User: The target is UPF0122 protein Selsp_1448, from Selenomonadaceae.

Target sequence: MLERLFHLAELFDMYGMLLTEKQRRCLELHLFGDFSLAEVGEAVGVSRQAAYDIIHRSEQALEGYEEKLGLLRRLAKEHEELAAIGEAIRKLRTEENDAAIEAVLQRISRLLGAQREVQHDF

Starting nanobody, numbered sequentially along the chain: QLQLVESGGGLVQAGGSMRLSCAASGTLVANVMGWHRQAPGKQRELVAKIYENITAYDDSVKGRFTISRDNTKNTVYLQMNSLKVEDTAVYYCAASSRRGGLETYWGQGTQVTVSS

In silico complex, binder last:
Amino acid sequence: MLERLFHLAELFDMYGMLLTEKQRRCLELHLFGDFSLAEVGEAVGVSRQAAYDIIHRSEQALEGYEEKLGLLRRLAKEHEELAAIGEAIRKLRTEENDAAIEAVLQRISRLLGAQREVQHDF
Amino acid sequence: QLQLVESGGGLVQAGGSMRLSCAASGTLVANVMGWHRQAPGKQRELVAKIYENITAYDDSVKGRFTISRDNTKNTVYLQMNSLKVEDTAVYYCAASSRRGGLETYWGQGTQVTVSS
């Protein structure tokens, strides 16, 4: 349940701008704003049932985008690989190669930082 | 975490107005902020909440109370007009954050007393 909500948040941050404005607003209000379906409906000018339908279809759309594009899955895999590479490289550090190791680690750190911009600011 | 500090409560005559303020600080960014109140012997209940520029109000305060938010100061306000004796309560600022697991953080509360 908590993991489902976190997953939806990641999808929303990655793909939310592909939703219509109404879809995005309904989903934001309900999942992240703690608005009831009735409150969402009032805010966007639809019935409670219509708000439910919009939210449900929006979640399906987000899942569909990830199914077709796989960007979250790819970023997660790349993050794991880069972290593992960084750790392995750190273990190879010696006095003779210190500058070269530091340069590689800085490049890895930049790549890992770019990925965090996509995964929400923690 | 989120820390919330309320101000602006006090005593006011029926028909009068009052503005409450709540400043949020800490390591989390509040996604939704709002106000709840608890009258003596009653459960704490929602008064108003705001997510970005979208608001929701309890029916008992619609048309009389206005919630607004100043994101540059990370502060939420509750403008209370046409106050009634029934509005007498301790008013609590509330906030939650997506990254905080949507847990609700509460202020210490401020007393609002409306006299006839």

Model: All structures and outcomes here are computed, with no binder made or measured.

User: What does tryptophan in place of the binder's Val32 do?

Model: The ranking is about the same. This CDR1 residue keeps its contact with target Gly33 and extends to Asp34, but the extra reach brings no clear benefit. The starting design remains the reference, which changes only when a variant ranks better.

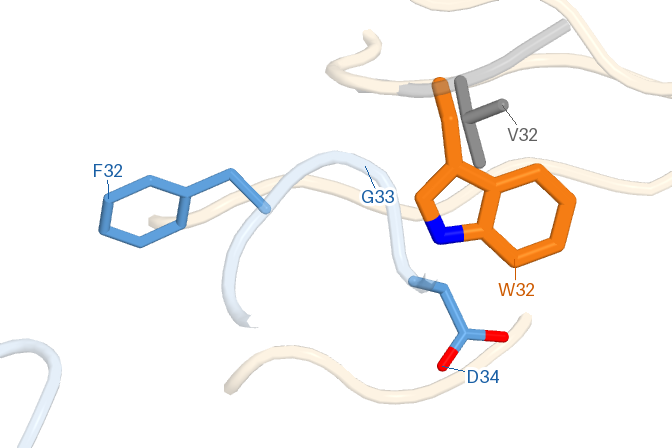
Tryptophan (orange) in place of Val32 (gray), with target Phe32, Gly33 and Asp34 (blue). Throughout, dashed lines are the polar contacts of just the one model drawn; the description keeps to bonds found in a majority of the models.

User: And lysine in place of Ala56?

Model: It ranks worse. The new CDR2 lysine forms a salt bridge with target Glu39, but binder Lys49 loses its own, and binder Tyr51 leaves target Gly33. The replacement may simply trade charge partners while disturbing nearby packing.

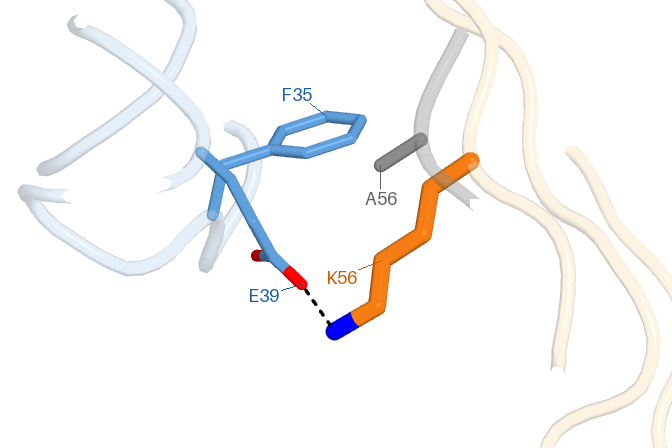
Lysine in place of Ala56, with target Phe35 and Glu39.

User: What about leucine in place of Asn31, lysine in place of Arg98 and phenylalanine in place of Leu102?

Model: The prediction is essentially unchanged. Leu31 in CDR1 gains contact with target Phe32. In CDR3, Lys98 preserves the salt bridge to target Asp13, while Phe102 spreads beyond target Leu5 to Phe6, Ala9 and Phe32. The contacts don't explain why this added hydrophobic packing earns nothing.

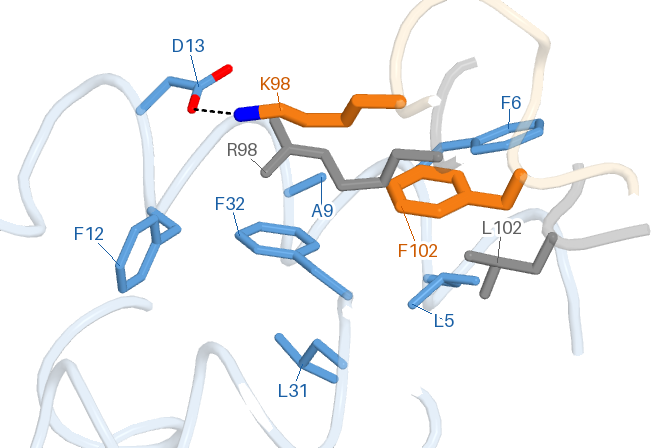
Lysine at 98 and phenylalanine at 102, with target Leu5, Phe6, Asp13 and Phe32.

User: Aspartate in place of Asn31, together with tryptophan in place of Val32?

Model: This variant comes out ahead in the prediction and becomes the reference. Asp31 rests against target Phe32, where asparagine had no stable contact, and Trp32 again covers target Gly33 and Asp34. Since tryptophan alone is neutral, the aspartate probably matters, either independently or in combination with it.

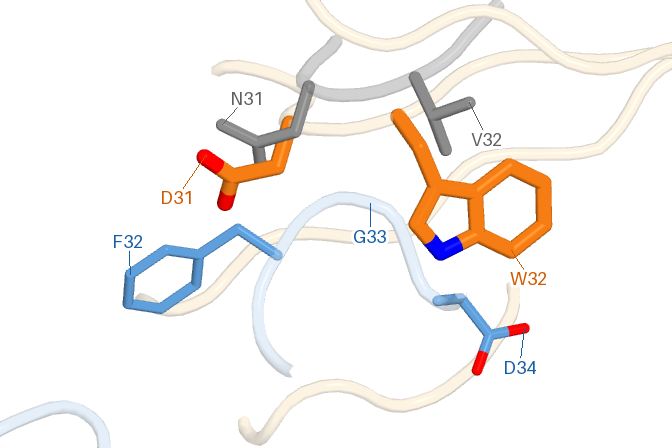
Aspartate at 31 and tryptophan at 32, with target Phe32, Gly33 and Asp34.

User: How about alanine in place of Thr55, tyrosine in place of Arg98 and glycine in place of Leu102?

Model: It comes out about level. Tyr98 lies against target Ala9 and Phe32 but gives up the Asp13 salt bridge, and Gly102 loses leucine's packing. Position 55 stays peripheral. Binder Arg99 takes over target Asp13 and hydrogen bonds to His120, which may compensate.

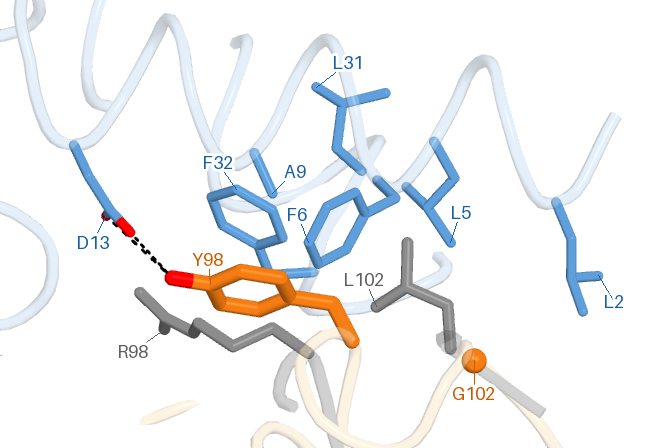
Tyrosine at 98 and glycine at 102, with target Leu5, Ala9, Asp13 and Phe32.

User: Tyrosine in place of both Asp31 and Arg98, with valine in place of Ile54?

Model: The predicted effect is negative. Position 31 loses target Phe32, and the salt bridges from binder positions 98 and 49 to target Asp13 and Glu39 disappear. Val54 adds contact with target Ala43. The combination leaves each replacement's share uncertain.

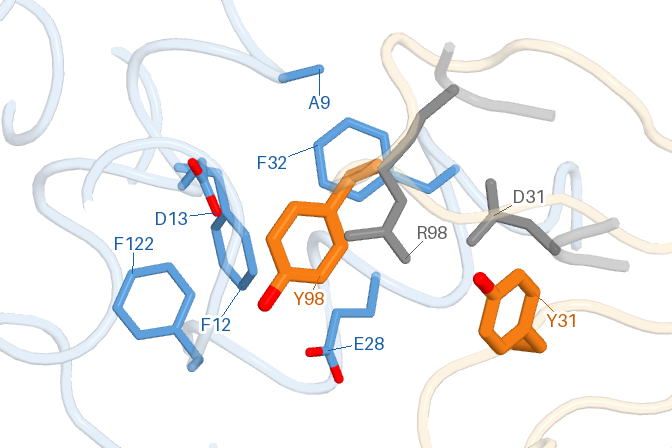
Tyrosines at 31 and 98, with target Ala9, Asp13 and Phe32.

User: What does isoleucine in place of Arg98 do alone?

Model: It gives a predicted loss. Isoleucine keeps target Phe32 and adds Leu5, Ala9 and Leu31, but cannot pair with Asp13. Binder Arg99 picks up that bridge, while binder Lys49 and Ala56 lose target Glu39. Broader hydrophobic contact apparently fails to make up for arginine.

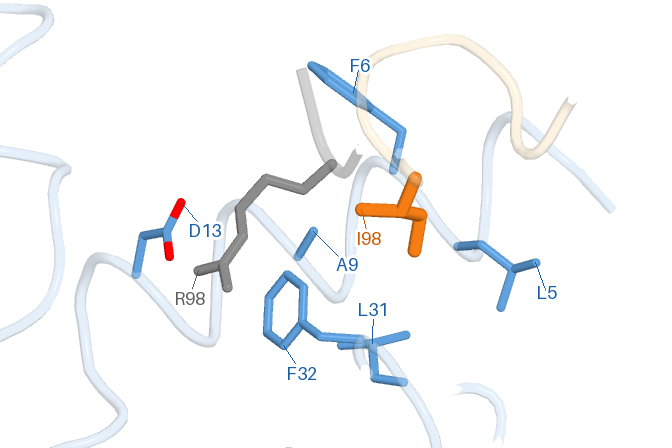
Isoleucine in place of Arg98, with target Leu5, Ala9, Asp13, Leu31 and Phe32.

User: And glycine in place of Lys49, lysine in place of Ala56 and aspartate in place of Gly101?

Model: That ranks worse. Gly49 loses lysine's contacts with target Phe35, Glu39 and the Asp34 backbone. Lys56 supplies similar ones, perhaps with a less suitable geometry, since binder Asp31 and Trp32 slip off target Phe32 and Asp34. Asp101 only grazes the target.

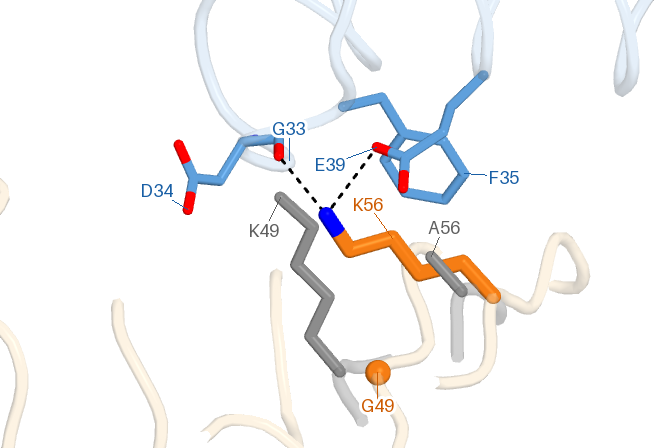
Glycine at 49 and lysine at 56, with target Asp34, Phe35 and Glu39.

User: Leucine in place of both Asp31 and Arg98?

Model: The pair comes out behind in the prediction. Leu31 still meets target Phe32, but Leu98 exchanges target Asp13 and Phe32 for Phe6. Losing the salt bridge is a plausible cause, though neither replacement is isolated.

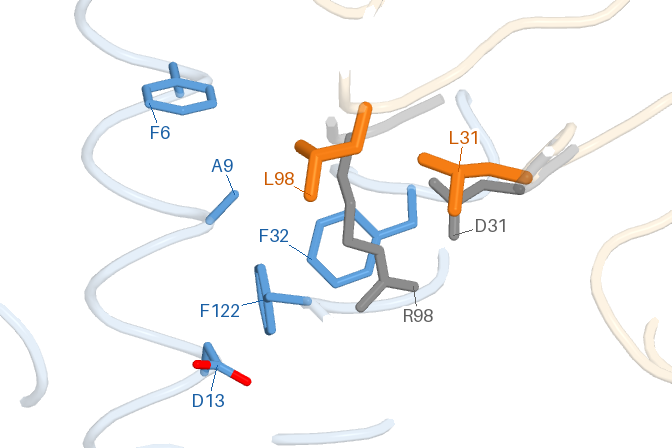
Leucines at 31 and 98, with target Phe6, Asp13 and Phe32.

User: What about lysine in place of Glu52, with leucine in place of Arg98?

Model: This is also a predicted loss. In CDR2, Lys52 turns a like-charge approach to target Glu28 into a salt bridge, but surrenders the bridge to target Arg25. Leu98 settles against target Leu5, Phe6, Leu31 and Phe32, leaving Asp13 to binder Arg99. Any benefit from relieving the repulsion seems outweighed.

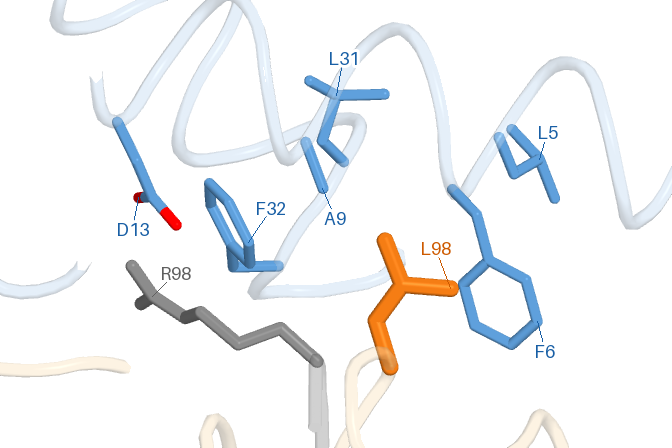
Leucine in place of Arg98, with target Leu5, Phe6, Asp13, Leu31 and Phe32.

User: Aspartate in place of Tyr51 and threonine in place of Gly101?

Model: It ranks far worse, with no reliable binding pose predicted. In the reference, Tyr51 of CDR2 hydrogen bonds to target Glu28 and nestles among Leu29, Phe32, Gly33 and Phe35. Aspartate would put a negative charge in a largely hydrophobic site beside a glutamate. Gly101 hardly meets the target, so the tyrosine replacement is the likelier cause.

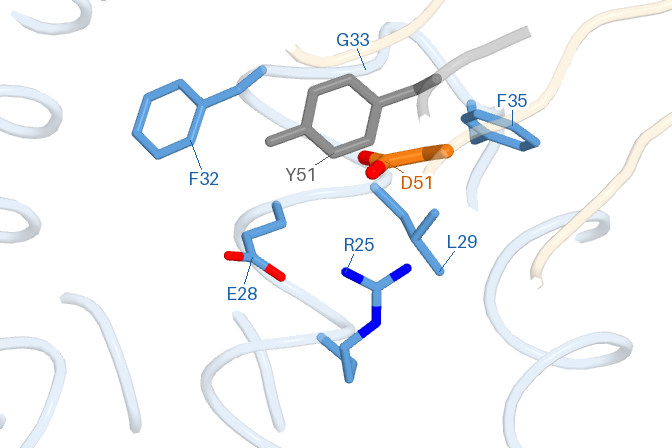
Aspartate in place of Tyr51, with target Glu28, Leu29, Phe32 and Phe35.

User: How does valine in place of Tyr51 fare, with methionine in place of Arg98?

Model: The predicted loss is large, and the binder's placement is uncertain. Valine is hydrophobic but lacks tyrosine's reach and hydroxyl, while methionine cannot form a salt bridge with target Asp13. Both may contribute.

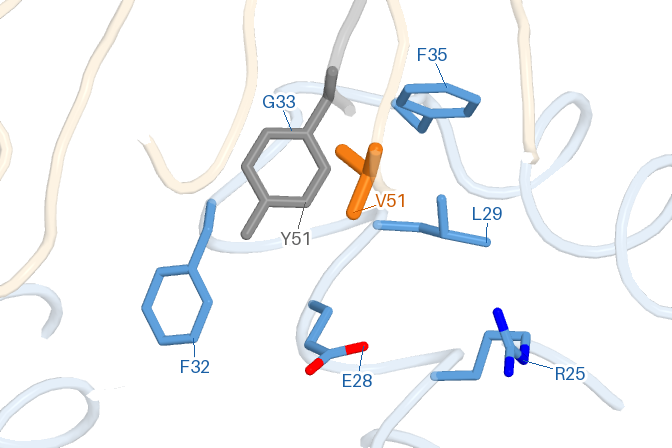
Valine in place of Tyr51, with target Glu28, Leu29, Phe32 and Phe35.

User: Tryptophan in place of Lys49, leucine in place of Tyr51 and serine in place of Arg99?

Model: This falls far behind in the prediction, without a dependable pose. It removes the charge that pairs with target Glu39, the central aromatic ring and the side chain resting on target His120. Their effects cannot be separated.

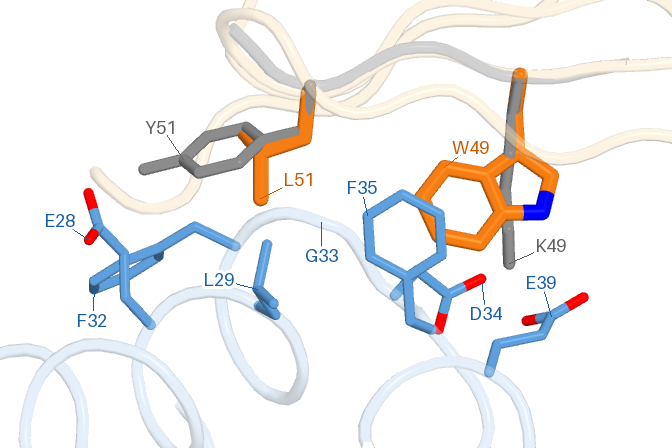
Tryptophan at 49 and leucine at 51, overlaid on the reference pose, with target Phe32, Asp34, Phe35 and Glu39.

User: And lysine in place of Tyr51, isoleucine in place of Glu52 and tyrosine in place of Ala56?

Model: The predicted effect is strongly negative, and no convincing pose emerges. Lysine might in principle pair with target Glu28, but is probably a poor substitute for a ring among target Leu29, Phe32 and Phe35. Ile52 also forfeits the bridge to target Arg25, and Tyr56 adds bulk near target Glu39.

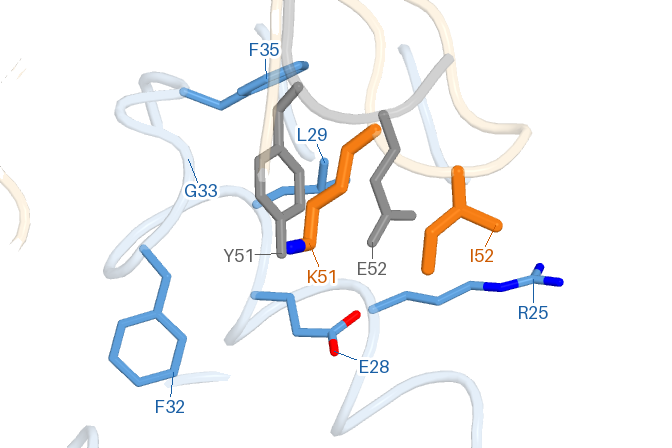
Lysine at 51 and isoleucine at 52, with target Arg25, Glu28, Leu29 and Phe35.

User: Phenylalanine in place of Ile54 and tyrosine in place of Thr55?

Model: The ranking hardly moves. Phe54 in CDR2 retains target Leu29 and Phe35 and reaches Arg25, while Tyr55, like threonine, only brushes target Phe35. Larger side chains appear tolerated here without being useful.

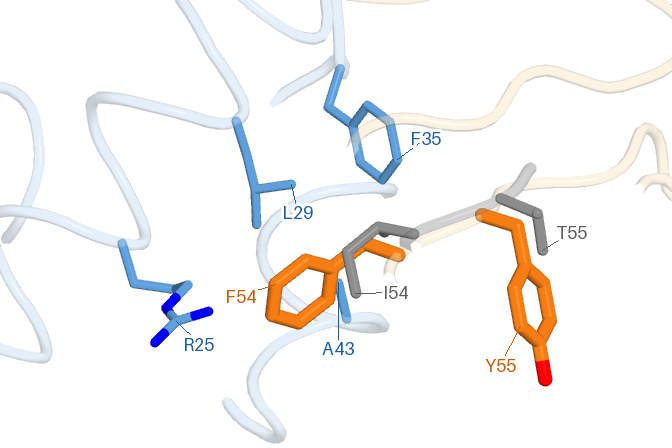
Phenylalanine at 54 and tyrosine at 55, with target Arg25, Leu29 and Phe35.

User: What about valine in place of Ile54 alone?

Model: It ranks better and is carried forward as the reference. Valine keeps target Leu29 and Phe35 and adds Ala43. Binder Asn53 gains a hydrogen bond to target Arg25, although binder Lys49 loses its bridge to target Glu39. The smaller side chain may let the loop seat more comfortably. This suggests that the tyrosines at 31 and 98 lay behind the earlier loss with Val54.

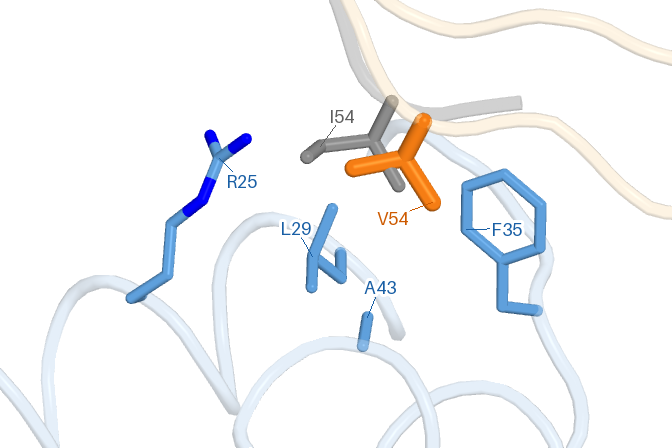
Valine in place of Ile54, with target Arg25, Leu29, Phe35 and Ala43.

User: Aspartate in place of Lys49 and tryptophan in place of Arg98?

Model: A large predicted loss follows, with no trustworthy pose. In the reference, Lys49 engages both the backbone and the charge of target Asp34, so aspartate would probably be repelled. Tryptophan might also crowd target Phe32, where Arg98 rests.

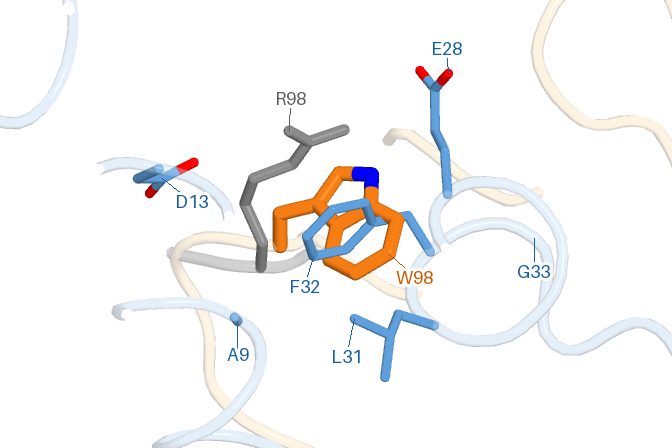
Tryptophan in place of Arg98, overlaid on the reference pose, with target Asp13, Glu28 and Phe32.

User: How about serine in place of Val29, leucine in place of Glu52 and lysine in place of Ala56?

Model: Together they give a predicted gain and become the reference. Leu52 lies against target Glu28 and Leu29, removing the like-charge approach, and holds target Arg25 by a backbone hydrogen bond instead of a salt bridge. Binder Lys56 pairs with target Glu39, and binder Arg98 with target Glu28, although binder Tyr51 and Asn53 lose hydrogen bonds. Ser29 makes no lasting contact.

Lys56 ranks worse in the starting design, but may fit now that Lys49 has already left Glu39. No single replacement can be credited, however.

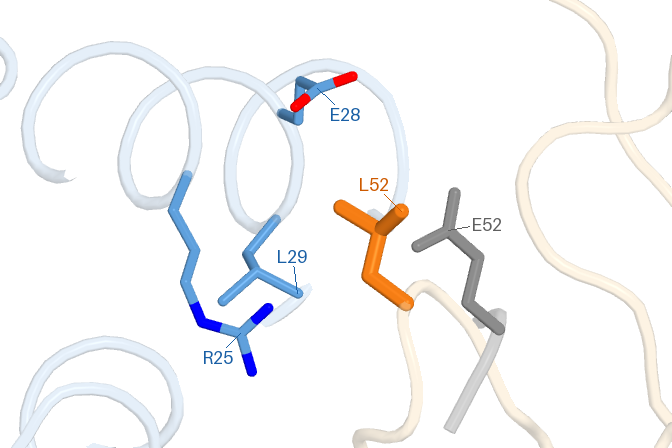
Leucine in place of Glu52, with target Arg25, Glu28 and Leu29.

User: Histidine in place of Tyr51, arginine in place of Leu52 and serine in place of Arg98?

Model: The variant ranks far worse and adopts a different pose. Of tyrosine's target partners, His51 keeps only Phe32. Arg52 pairs with target Asp13, while Ser98 loses arginine's salt bridges and merely skims target Arg116. Shrinking the ring and relocating the positive charge may together displace the binder.

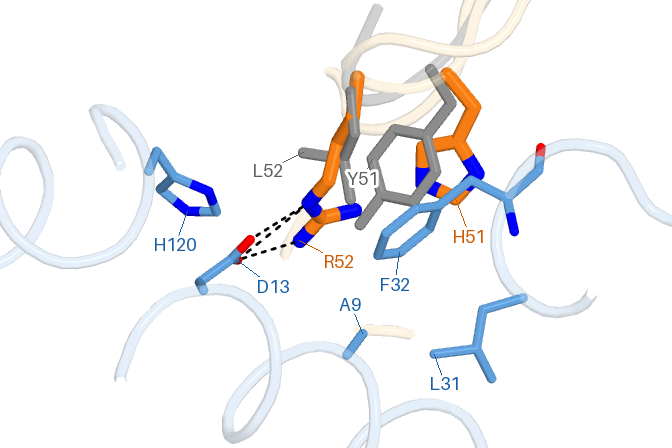
Histidine at 51 and arginine at 52, with the reference overlaid on the new pose, beside target Asp13 and Phe32.

User: Which design is best overall, and what does this target want?

Model: The best carries Ser29, Asp31, Trp32, Leu52, Val54 and Lys56. It ranks far better than the start, with moderate confidence in its predicted interface.

Its sequence: QLQLVESGGGLVQAGGSMRLSCAASGTLSADWMGWHRQAPGKQRELVAKIYLNVTKYDDSVKGRFTISRDNTKNTVYLQMNSLKVEDTAVYYCAASSRRGGLETYWGQGTQVTVSS

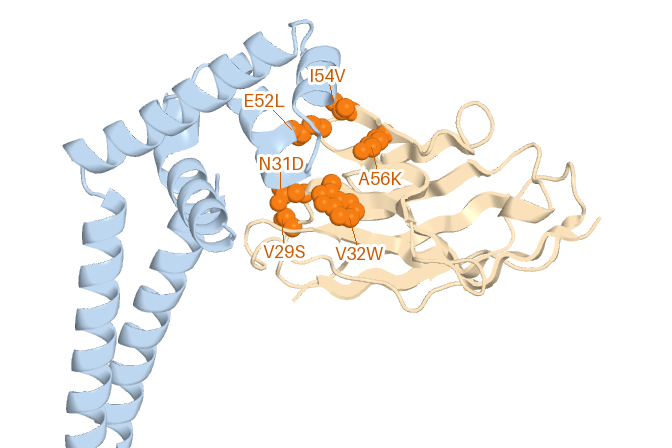
The final complex, with the target pale blue, the binder pale orange and the changed side chains as orange spheres.

The predictions favor an interface built around binder Tyr51, set among target Glu28, Leu29, Phe32, Gly33 and Phe35. Every variant replacing it ranks far worse, although each includes other replacements. Nearby, they favor a compact valine at 54 and, as part of a combination, hydrophobic leucine at 52. In CDR1, Asp31 with Trp32 suits the surface at target Phe32 and Gly33.

Around this core, they favor positive side chains: Lys49 at the backbone of target Gly33 and Asp34, Arg98 at target Asp13 and Glu28, and, depending on its neighbors, Lys56 at target Glu39. Lysine or tyrosine at 98 is tolerated in some combinations.

They argue against replacing Tyr51, putting aliphatic residues at 98 or, on evidence from combined replacements, removing Lys49. Extra hydrophobic contact alone does not reliably improve predicted binding.